Nanobody design against a bacterial putative pre-16S rRNA nuclease

The target, a putative pre-16S rRNA nuclease: MKPRVLGIDFGTVRIGIAISDPLGMTAQPKPFIKQSETSFSEIIQLVNDYDIKTIVIGLPKHTRGGHTKKSEEVAEFSEKLKEHITIPIVFRDERFSTQAASKQLSVTGLNQKKQKTKIDSQAAAFVLQGYLDQI

The starting nanobody, numbered sequentially along its chain: QVQLQESGGGLVQPGGSLRLSCAASGFIDSILVMRWYRQAPGEEREFVAFIWIIIGYTNYADSVKGRFTISRDNGKNTLYLQMNSLKPEDTAVYFCVAQTENGVESWGQGTQVTVSS

A model of the two together, with the target as the first chain:
Amino acid sequence: MKPRVLGIDFGTVRIGIAISDPLGMTAQPKPFIKQSETSFSEIIQLVNDYDIKTIVIGLPKHTRGGHTKKSEEVAEFSEKLKEHITIPIVFRDERFSTQAASKQLSVTGLNQKKQKTKIDSQAAAFVLQGYLDQI
Amino acid sequence: QVQLQESGGGLVQPGGSLRLSCAASGFIDSILVMRWYRQAPGEEREFVAFIWIIIGYTNYADSVKGRFTISRDNGKNTLYLQMNSLKPEDTAVYFCVAQTENGVESWGQGTQVTVSS
């Protein structure tokens, strides 16, 4: 059994979640976590429940250098998360992950409402899959 | 690998100032965040400050806000910690830490700061 990896697509309303399969081959989307006072405890619960050994977070890189508001929010989120965990946090370029996730969902035939509720975790799976393919 | 070398520690009276430096070398292009930690004898390591290198986002432990300033030299890959209004409680070994995008953390060997009258 390979070490499990948690993929995160940060959002101010919803946190997209994906977890690697037991063989470490594919990123499996999981239900998103709604932003709330309990968001970090819910993430810590996932880390414990799946024995997560690495967290991968999407981090948008600015094409002209510098930062975006989203990249600053991701940085702040990751710093708060680091206060609660000791496992490594890996960052991957996630520019286009939401667009890729939206294209994947439209091929499945889900209606627009169901697509919106799944897009964050599909974006997390896209980021996590990129990490898994490189290791 | 990233190698880190701290300097600038020493003995100073309460109310005094010191500026710590941390020189980074090696594969520094992958550094995402640089941090200062400190550890007093018999105590657990304590977060002091961080700076996200490209983003420029900084933050500080409550115990040092308003007294300490983290910064970097744009041209020299050097991280600084300006410490003002030093108190005996600031006495510790101060460590520079670099975190890369791949989650690897590299630690300096530390520099001693002693604040006593």
């Amino acid at each position: 059994m390979k070490p499990r990896v948690l993929g995160i697509d940060f959002g101010t309303v919803r946190i997209g979640i994906a977890i690697s399969d037991p063989l470490g081959m594919t990123a499996q989307p999981k239900p998103f976590i709604k932003q709330s006072e309990t968001s970090f405890s819910e993430i810590i619960q996932l880390v414990n429940d799946y024995d997560i050994k690495t967290i991968v977070i999407g981090l948008p890189k600015h094409t002209r250098g510098g930062h975006t508001k989203k990249s600053e929010e991701v940085a702040e989120f990751s710093e708060k998360l680091k206060e609660h965990i000791t496992i490594p946090i890996v960052f991957r370029d996630e520019r286009f992950s939401t667009q890729a996730a939206s294209k994947q969902l439209s091929v499945t035939g889900l209606n627009q409402k169901k697509q919106k509720t799944k897009i964050d975790s599909q974006a997390a799976a896209f980021v996590l899959q990129g990490y898994l393919d490189q290791i | 690998q990233v190698q880190l070398q701290e300097s600038g520690g020493g003995l100073v009276q309460p109310g005094g100032s010191l500026r710590l430096s941390c020189a980074a070398s090696g594969f520094i292009d992958s550094i995402l965040v640089m941090r200062w930690y400190r550890q007093a004898p018999g105590e657990e390591r304590e977060f002091v400050a961080f700076i996200w290198i490209i983003i420029g986002y900084t933050n500080y432990a409550d115990s040092v806000k308003g007294r300490f300033t983290i910064s970097r030299d744009n041209g020299k890959n050097t991280l600084y910690l300006q410490m003002n209004s030093l108190k005996p409680e600031d006495t510790a070994v101060y460590f520079c830490v670099a975190q890369t995008e791949n989650g690897v953390e590299s630690w300096g060997q530390g520099t001693q700061v002693t604040v006593s009258s």

All structures and effects described here come from computation, and none has been measured experimentally.

1. Tyr57Lys with Asn102Asp is predicted to weaken binding greatly against the starting design, which remains the reference. Binder Tyr57 in CDR2 rests on the target's helical Ala75 and Glu76, while Asn102 in CDR3 only grazes target Val90. The variant cannot be placed reliably. Lysine might suit the acidic helix, but may be a poor substitute for aromatic packing.

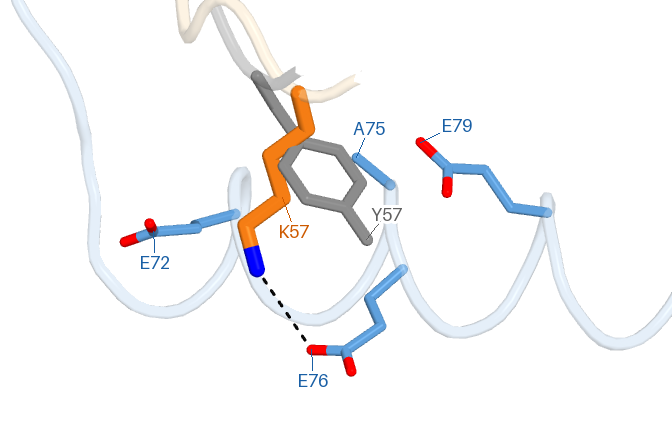
Tyr57Lys, with the old side chain in gray, the new in orange, and target Glu72, Ala75, Glu76 and Glu79 in blue. Each close-up shows one of several predicted models, with close polar atoms joined by dashes; the description keeps to bonds found in a majority of the models.

2. Trp52Tyr with Glu101Trp gives a predicted loss. Tyr52 keeps the hydrogen bond to target Glu79 and adds one to Ser78, but packs against Leu59 instead of Phe91. Trp101 trades a salt bridge with target Lys61 for packing against Leu59, Lys61, Phe91 and Arg92. These contacts do not reveal which exchange costs more.

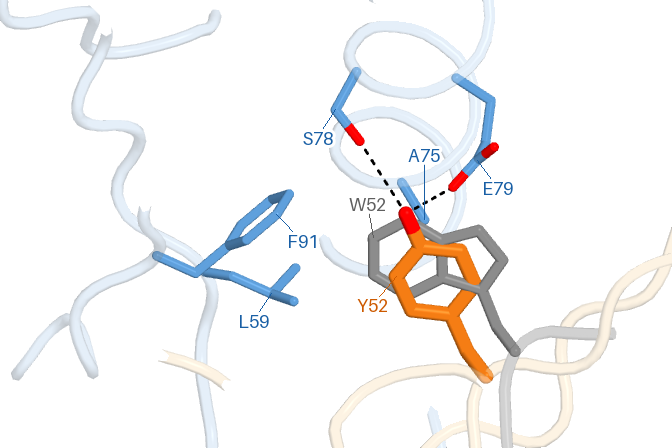
Trp52Tyr with target Leu59, Ala75, Ser78, Glu79 and Phe91.

3. Phe50Tyr with Glu101Arg makes a poorer predicted binder. Either ring at position 50 lies against target Glu79. Arg101 keeps the backbone hydrogen bond to target Phe91 but loses the Lys61 salt bridge with no new packing in return, a plausible source of the loss.

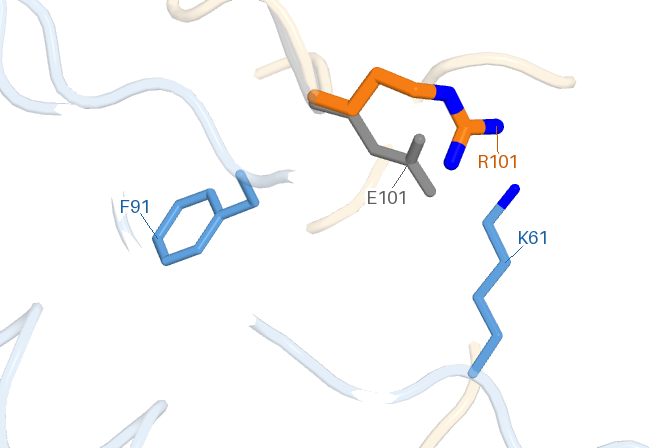
Glu101Arg with target Lys61 and Phe91.

4. Trp52Glu with Ile55Tyr brings a large predicted loss. In the reference, Trp52 covers target Ala75, Glu79 and Phe91, and Ile55 meets target His67, Ser71 and Glu72. No dependable pose emerges, perhaps because Glu52 replaces a broad ring with a negative charge near target Glu79.

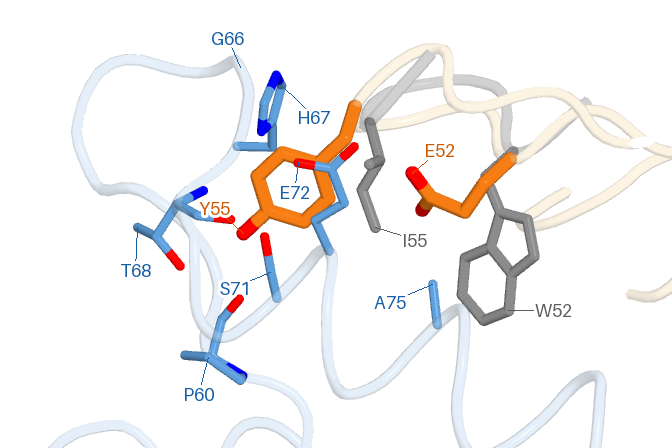
Ile55Tyr and Trp52Glu overlaid on the reference pose, near target His67, Ser71, Glu72 and Ala75.

5. Leu32His with Tyr57Arg is predicted to weaken binding sharply, leaving the binder's placement uncertain. Leu32 in CDR1 normally sits against target Leu59 and Phe91, a hydrophobic patch that polar histidine may suit poorly. As in step 1, a basic residue also replaces the ring at position 57.

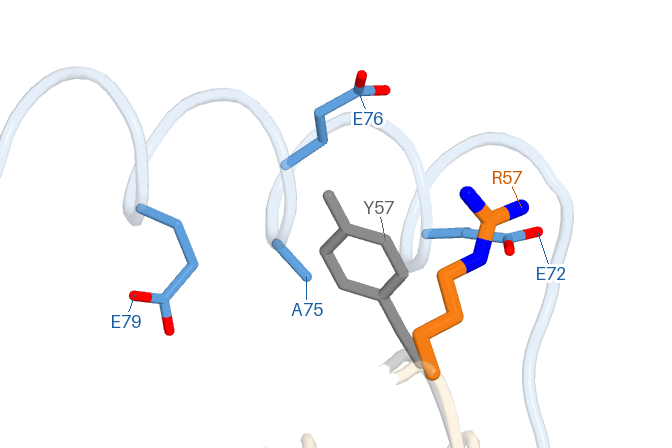
Tyr57Arg overlaid on the reference pose, near target Glu72, Ala75, Glu76 and Glu79.

6. Leu32Arg with Val33Gly yields a much poorer predicted binder, with no settled pose. Arginine would bring charge to the same hydrophobic patch. Val33 only brushes target Glu79, so any harm from glycine may come from loosening CDR1.

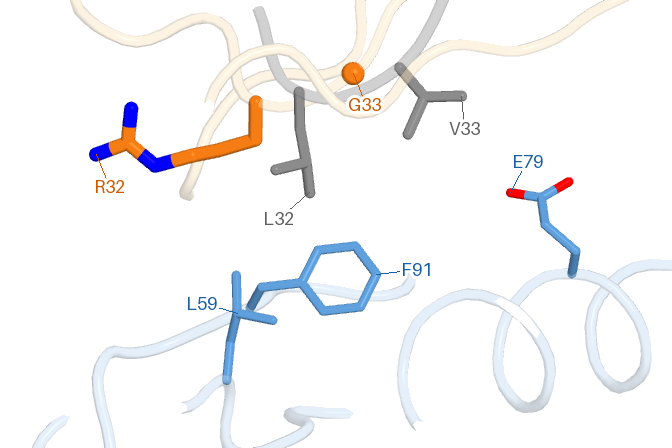
Leu32Arg and Val33Gly with target Leu59, Glu79 and Phe91.

7. Trp52Tyr with Glu101Arg produces a large predicted loss. Each edit allowed a defined complex with a different partner, in steps 2 and 3, but together they do not. Giving up both the ring contact with target Phe91 and the bridge to target Lys61 may be too costly.

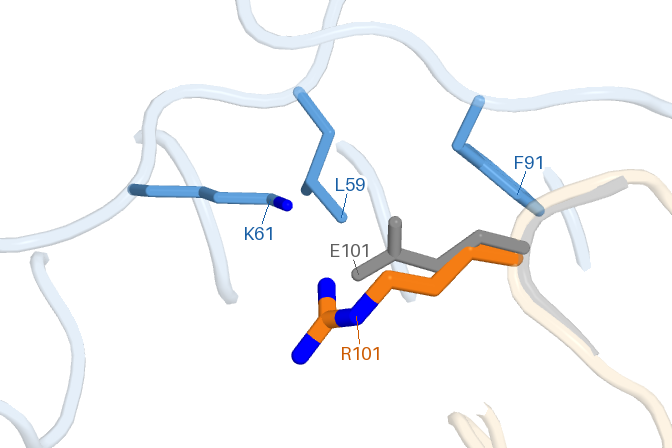
Glu101Arg overlaid on the reference pose, near target Leu59, Lys61 and Phe91.

8. Glu101Asp with Gly103Leu is predicted to weaken binding severely, and the docking is unreliable. The shorter aspartate may struggle to reach target Lys61. Gly103 skims target Pro88, Ile89 and Val90, where leucine may lack room.

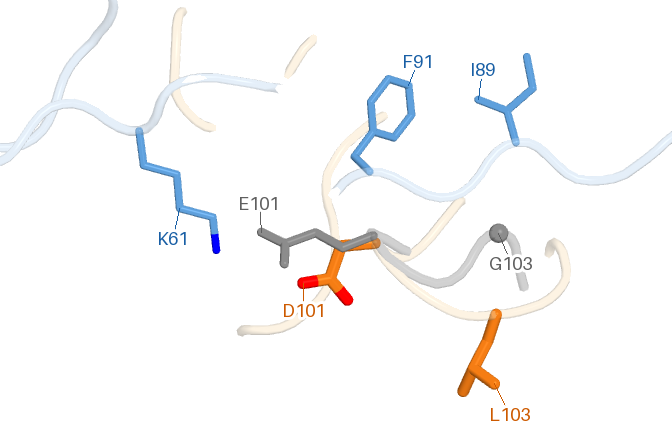
Glu101Asp and Gly103Leu overlaid on the reference pose, near target Lys61, Ile89 and Phe91.

9. Phe50Ile with Tyr57Trp is a far poorer predicted binder. The original rings lie along the target helix, Phe50 against Glu79 and Tyr57 against Ala75 and Glu76. Both replacements are hydrophobic, so shape may matter here, though there is no trustworthy pose to check.

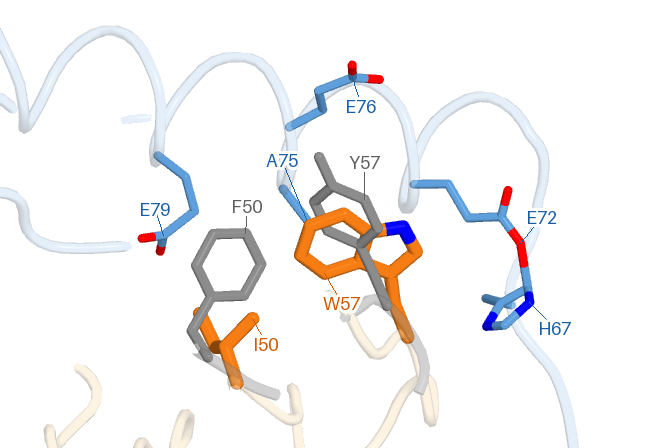
Tyr57Trp and Phe50Ile with target His67, Glu72, Ala75, Glu76 and Glu79.

10. Gln99Leu with Glu101Asp gives a steep predicted loss and no clear binding mode. Gln99 makes only glancing contact with target Lys82, Ile89 and Phe91, which explains little. Asp101 recurs from step 8, making the shortened acid a suspect without isolating it.

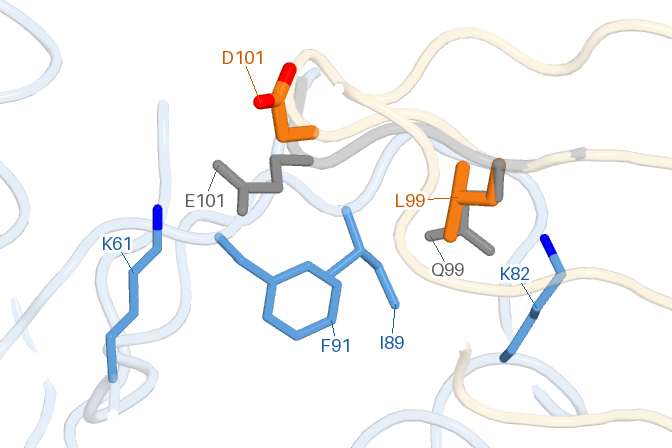
Glu101Asp and Gln99Leu overlaid on the reference pose, near target Lys61, Lys82, Ile89 and Phe91.

11. Asn102Asp with Gly103Asn is predicted to weaken binding greatly. Both original residues lie lightly against the target's Pro88 to Val90 stretch, so lost contacts hardly explain why the variant has no reliable placement. A change in the shape of the CDR3 turn is one possibility.

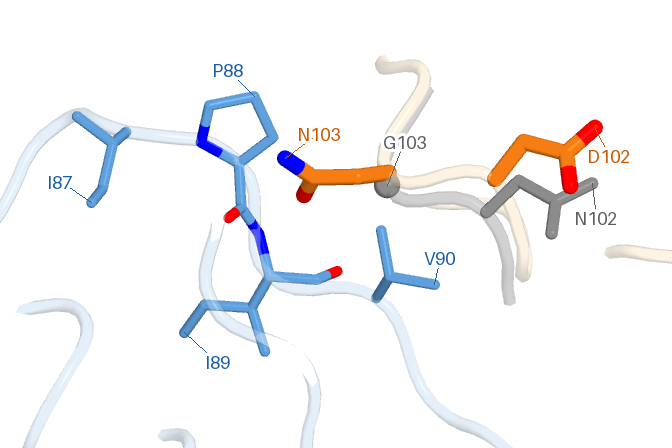
Gly103Asn and Asn102Asp overlaid on the reference pose, near target Ile87, Pro88, Ile89 and Val90.

12. Phe50Tyr with Gly103Trp leads to a large predicted loss and an unresolved complex. Tyr50 still reached target Glu79 in step 3, so suspicion falls more on tryptophan crowding the space beside the target strand.

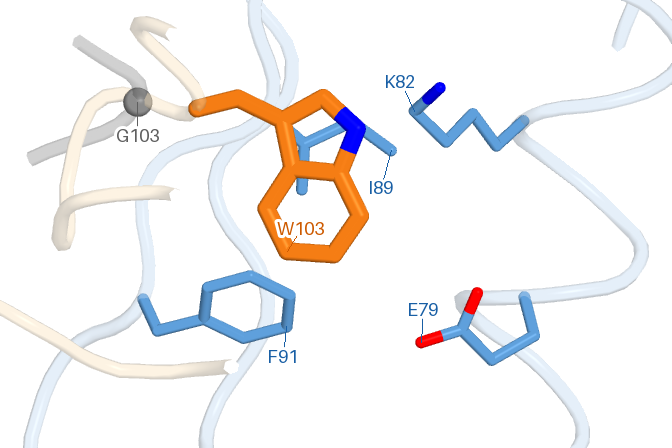
Gly103Trp with target Glu79, Lys82, Ile89 and Phe91.

13. Leu32Phe with Gln99Arg makes a much poorer predicted binder. Phenylalanine may be too bulky against target Leu59 and Phe91, and Arg99 would add positive charge near target Lys82. Without a credible pose, both explanations are tentative.

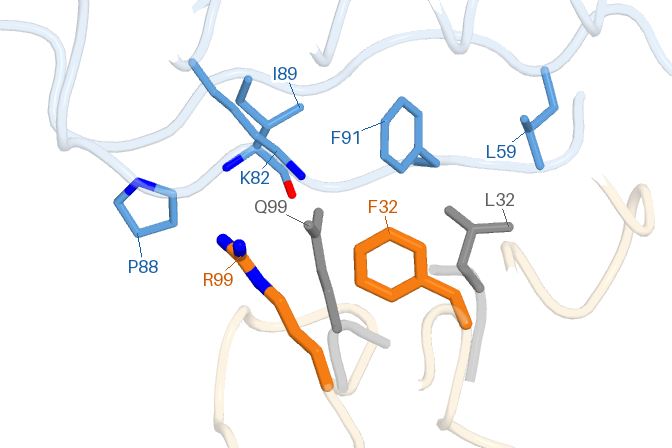
Gln99Arg and Leu32Phe with target Leu59, Lys82, Pro88, Ile89 and Phe91.

14. Arg35Tyr with Glu105Gln causes a heavy predicted loss, so the starting design is still the reference. Arg35 forms a salt bridge with target Glu79, and Glu105 forms one with target Lys82. The variant has no secure pose, and removing both bridges probably outweighs any relief of repulsion between binder Arg35 and target Lys82.

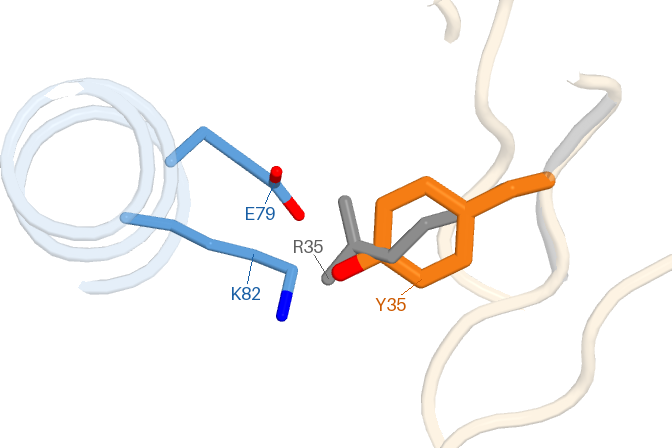
Arg35Tyr overlaid on the reference pose, near target Glu79 and Lys82.

15. Glu101Trp with Gly103Ser is predicted to strengthen binding, and both edits enter the new reference. Trp101 gives up the salt bridge but spreads over target Leu59, Lys61, Phe91, Arg92 and Asp93, keeping its backbone bond to Phe91. Ser103 packs against target Pro88, which glycine only skimmed. Binder Trp52, Ile54 and Tyr57 also gain contact with target Leu59, His62 and Glu72, respectively. Broad packing may compensate for the missing charge pair. However, Trp101 was also part of the loss in step 2, so the result appears to depend on keeping Trp52, adding Ser103, or both.

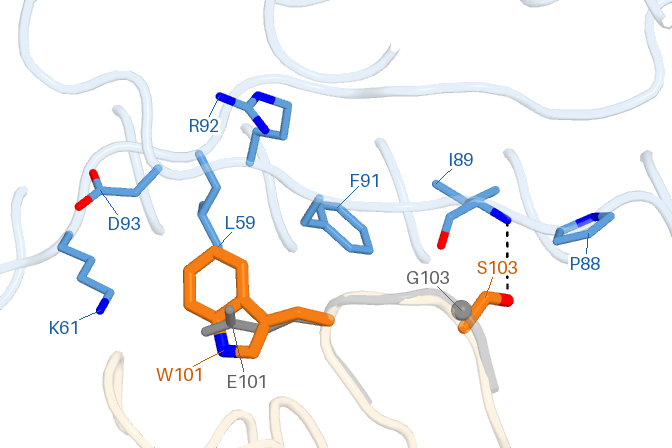
Glu101Trp and Gly103Ser with target Leu59, Lys61, Pro88, Phe91, Arg92 and Asp93.

16. Ile55Trp with Gly56Ser gives a predicted gain over that reference, and both edits are kept. Ile55 touched target Leu59, His67 and Ser71. Trp55 retains that packing and extends to target Pro60, Thr63, Val74 and Ala75, although the backbone hydrogen bond to His67 disappears. Ser56 just brushes target His67, where glycine had no stable contact. Binder Phe50 now reaches target Glu76, while Tyr57 hydrogen-bonds to that glutamate and meets target His67. Better filling of the space between the target's loop and helix is the likely reason, but the edits are not tested separately.

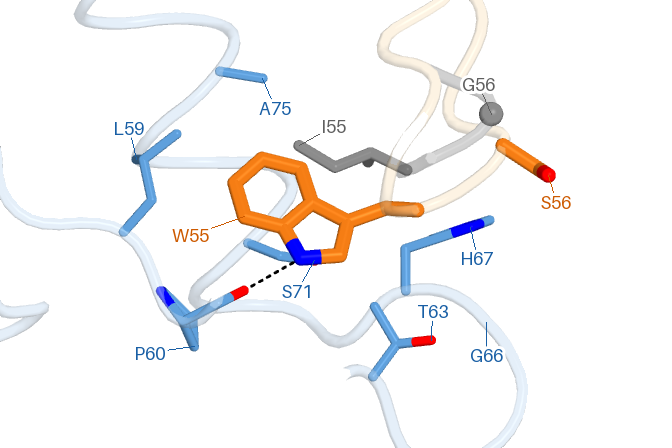
Ile55Trp and Gly56Ser with target Leu59, Pro60, Thr63, His67, Ser71 and Ala75.

The best design carries Ile55Trp, Gly56Ser, Glu101Trp and Gly103Ser. It is a far better predicted binder than the start, with a confidently modelled interface.

Its sequence: QVQLQESGGGLVQPGGSLRLSCAASGFIDSILVMRWYRQAPGEEREFVAFIWIIWSYTNYADSVKGRFTISRDNGKNTLYLQMNSLKPEDTAVYFCVAQTWNSVESWGQGTQVTVSS

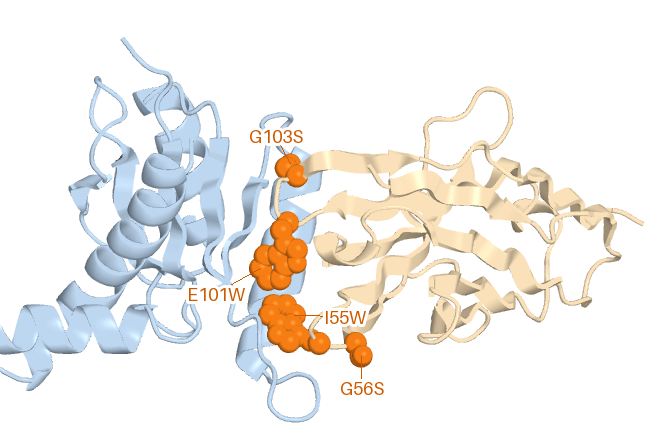
The final complex, with the target in pale blue, the binder in pale orange and side chains changed from the start as orange spheres.

The predictions favor broad hydrophobic and aromatic packing around target Leu59 and Phe91. Binder Leu32, Trp52 and Trp101 touch both, Ile54 adds to the cover on Leu59, and Trp55 spans the neighboring loop and helix. Along that helix, they favor rings at binder positions 50, 52 and 57, supported by polar contacts: Trp52 hydrogen-bonds to target Glu79, and Tyr57 and Asn59 to target Glu76. Salt bridges join binder Arg35 to target Glu79 and binder Glu105 to target Lys82. At the target strand, Trp101 pairs its backbone with Phe91, and a small serine at binder position 103 hydrogen-bonds to the backbone of Ile89.

The predictions disfavor variants with polar or larger residues at binder position 32, replacements for the rings at 50, 52 or 57, aspartate or arginine at 101, residues larger than serine at 103, or neutral residues at both 35 and 105. The edits tried at 99 and 102 also appear only in predicted losses. Because every edit comes paired with another, these cautions apply most firmly to the combinations tested.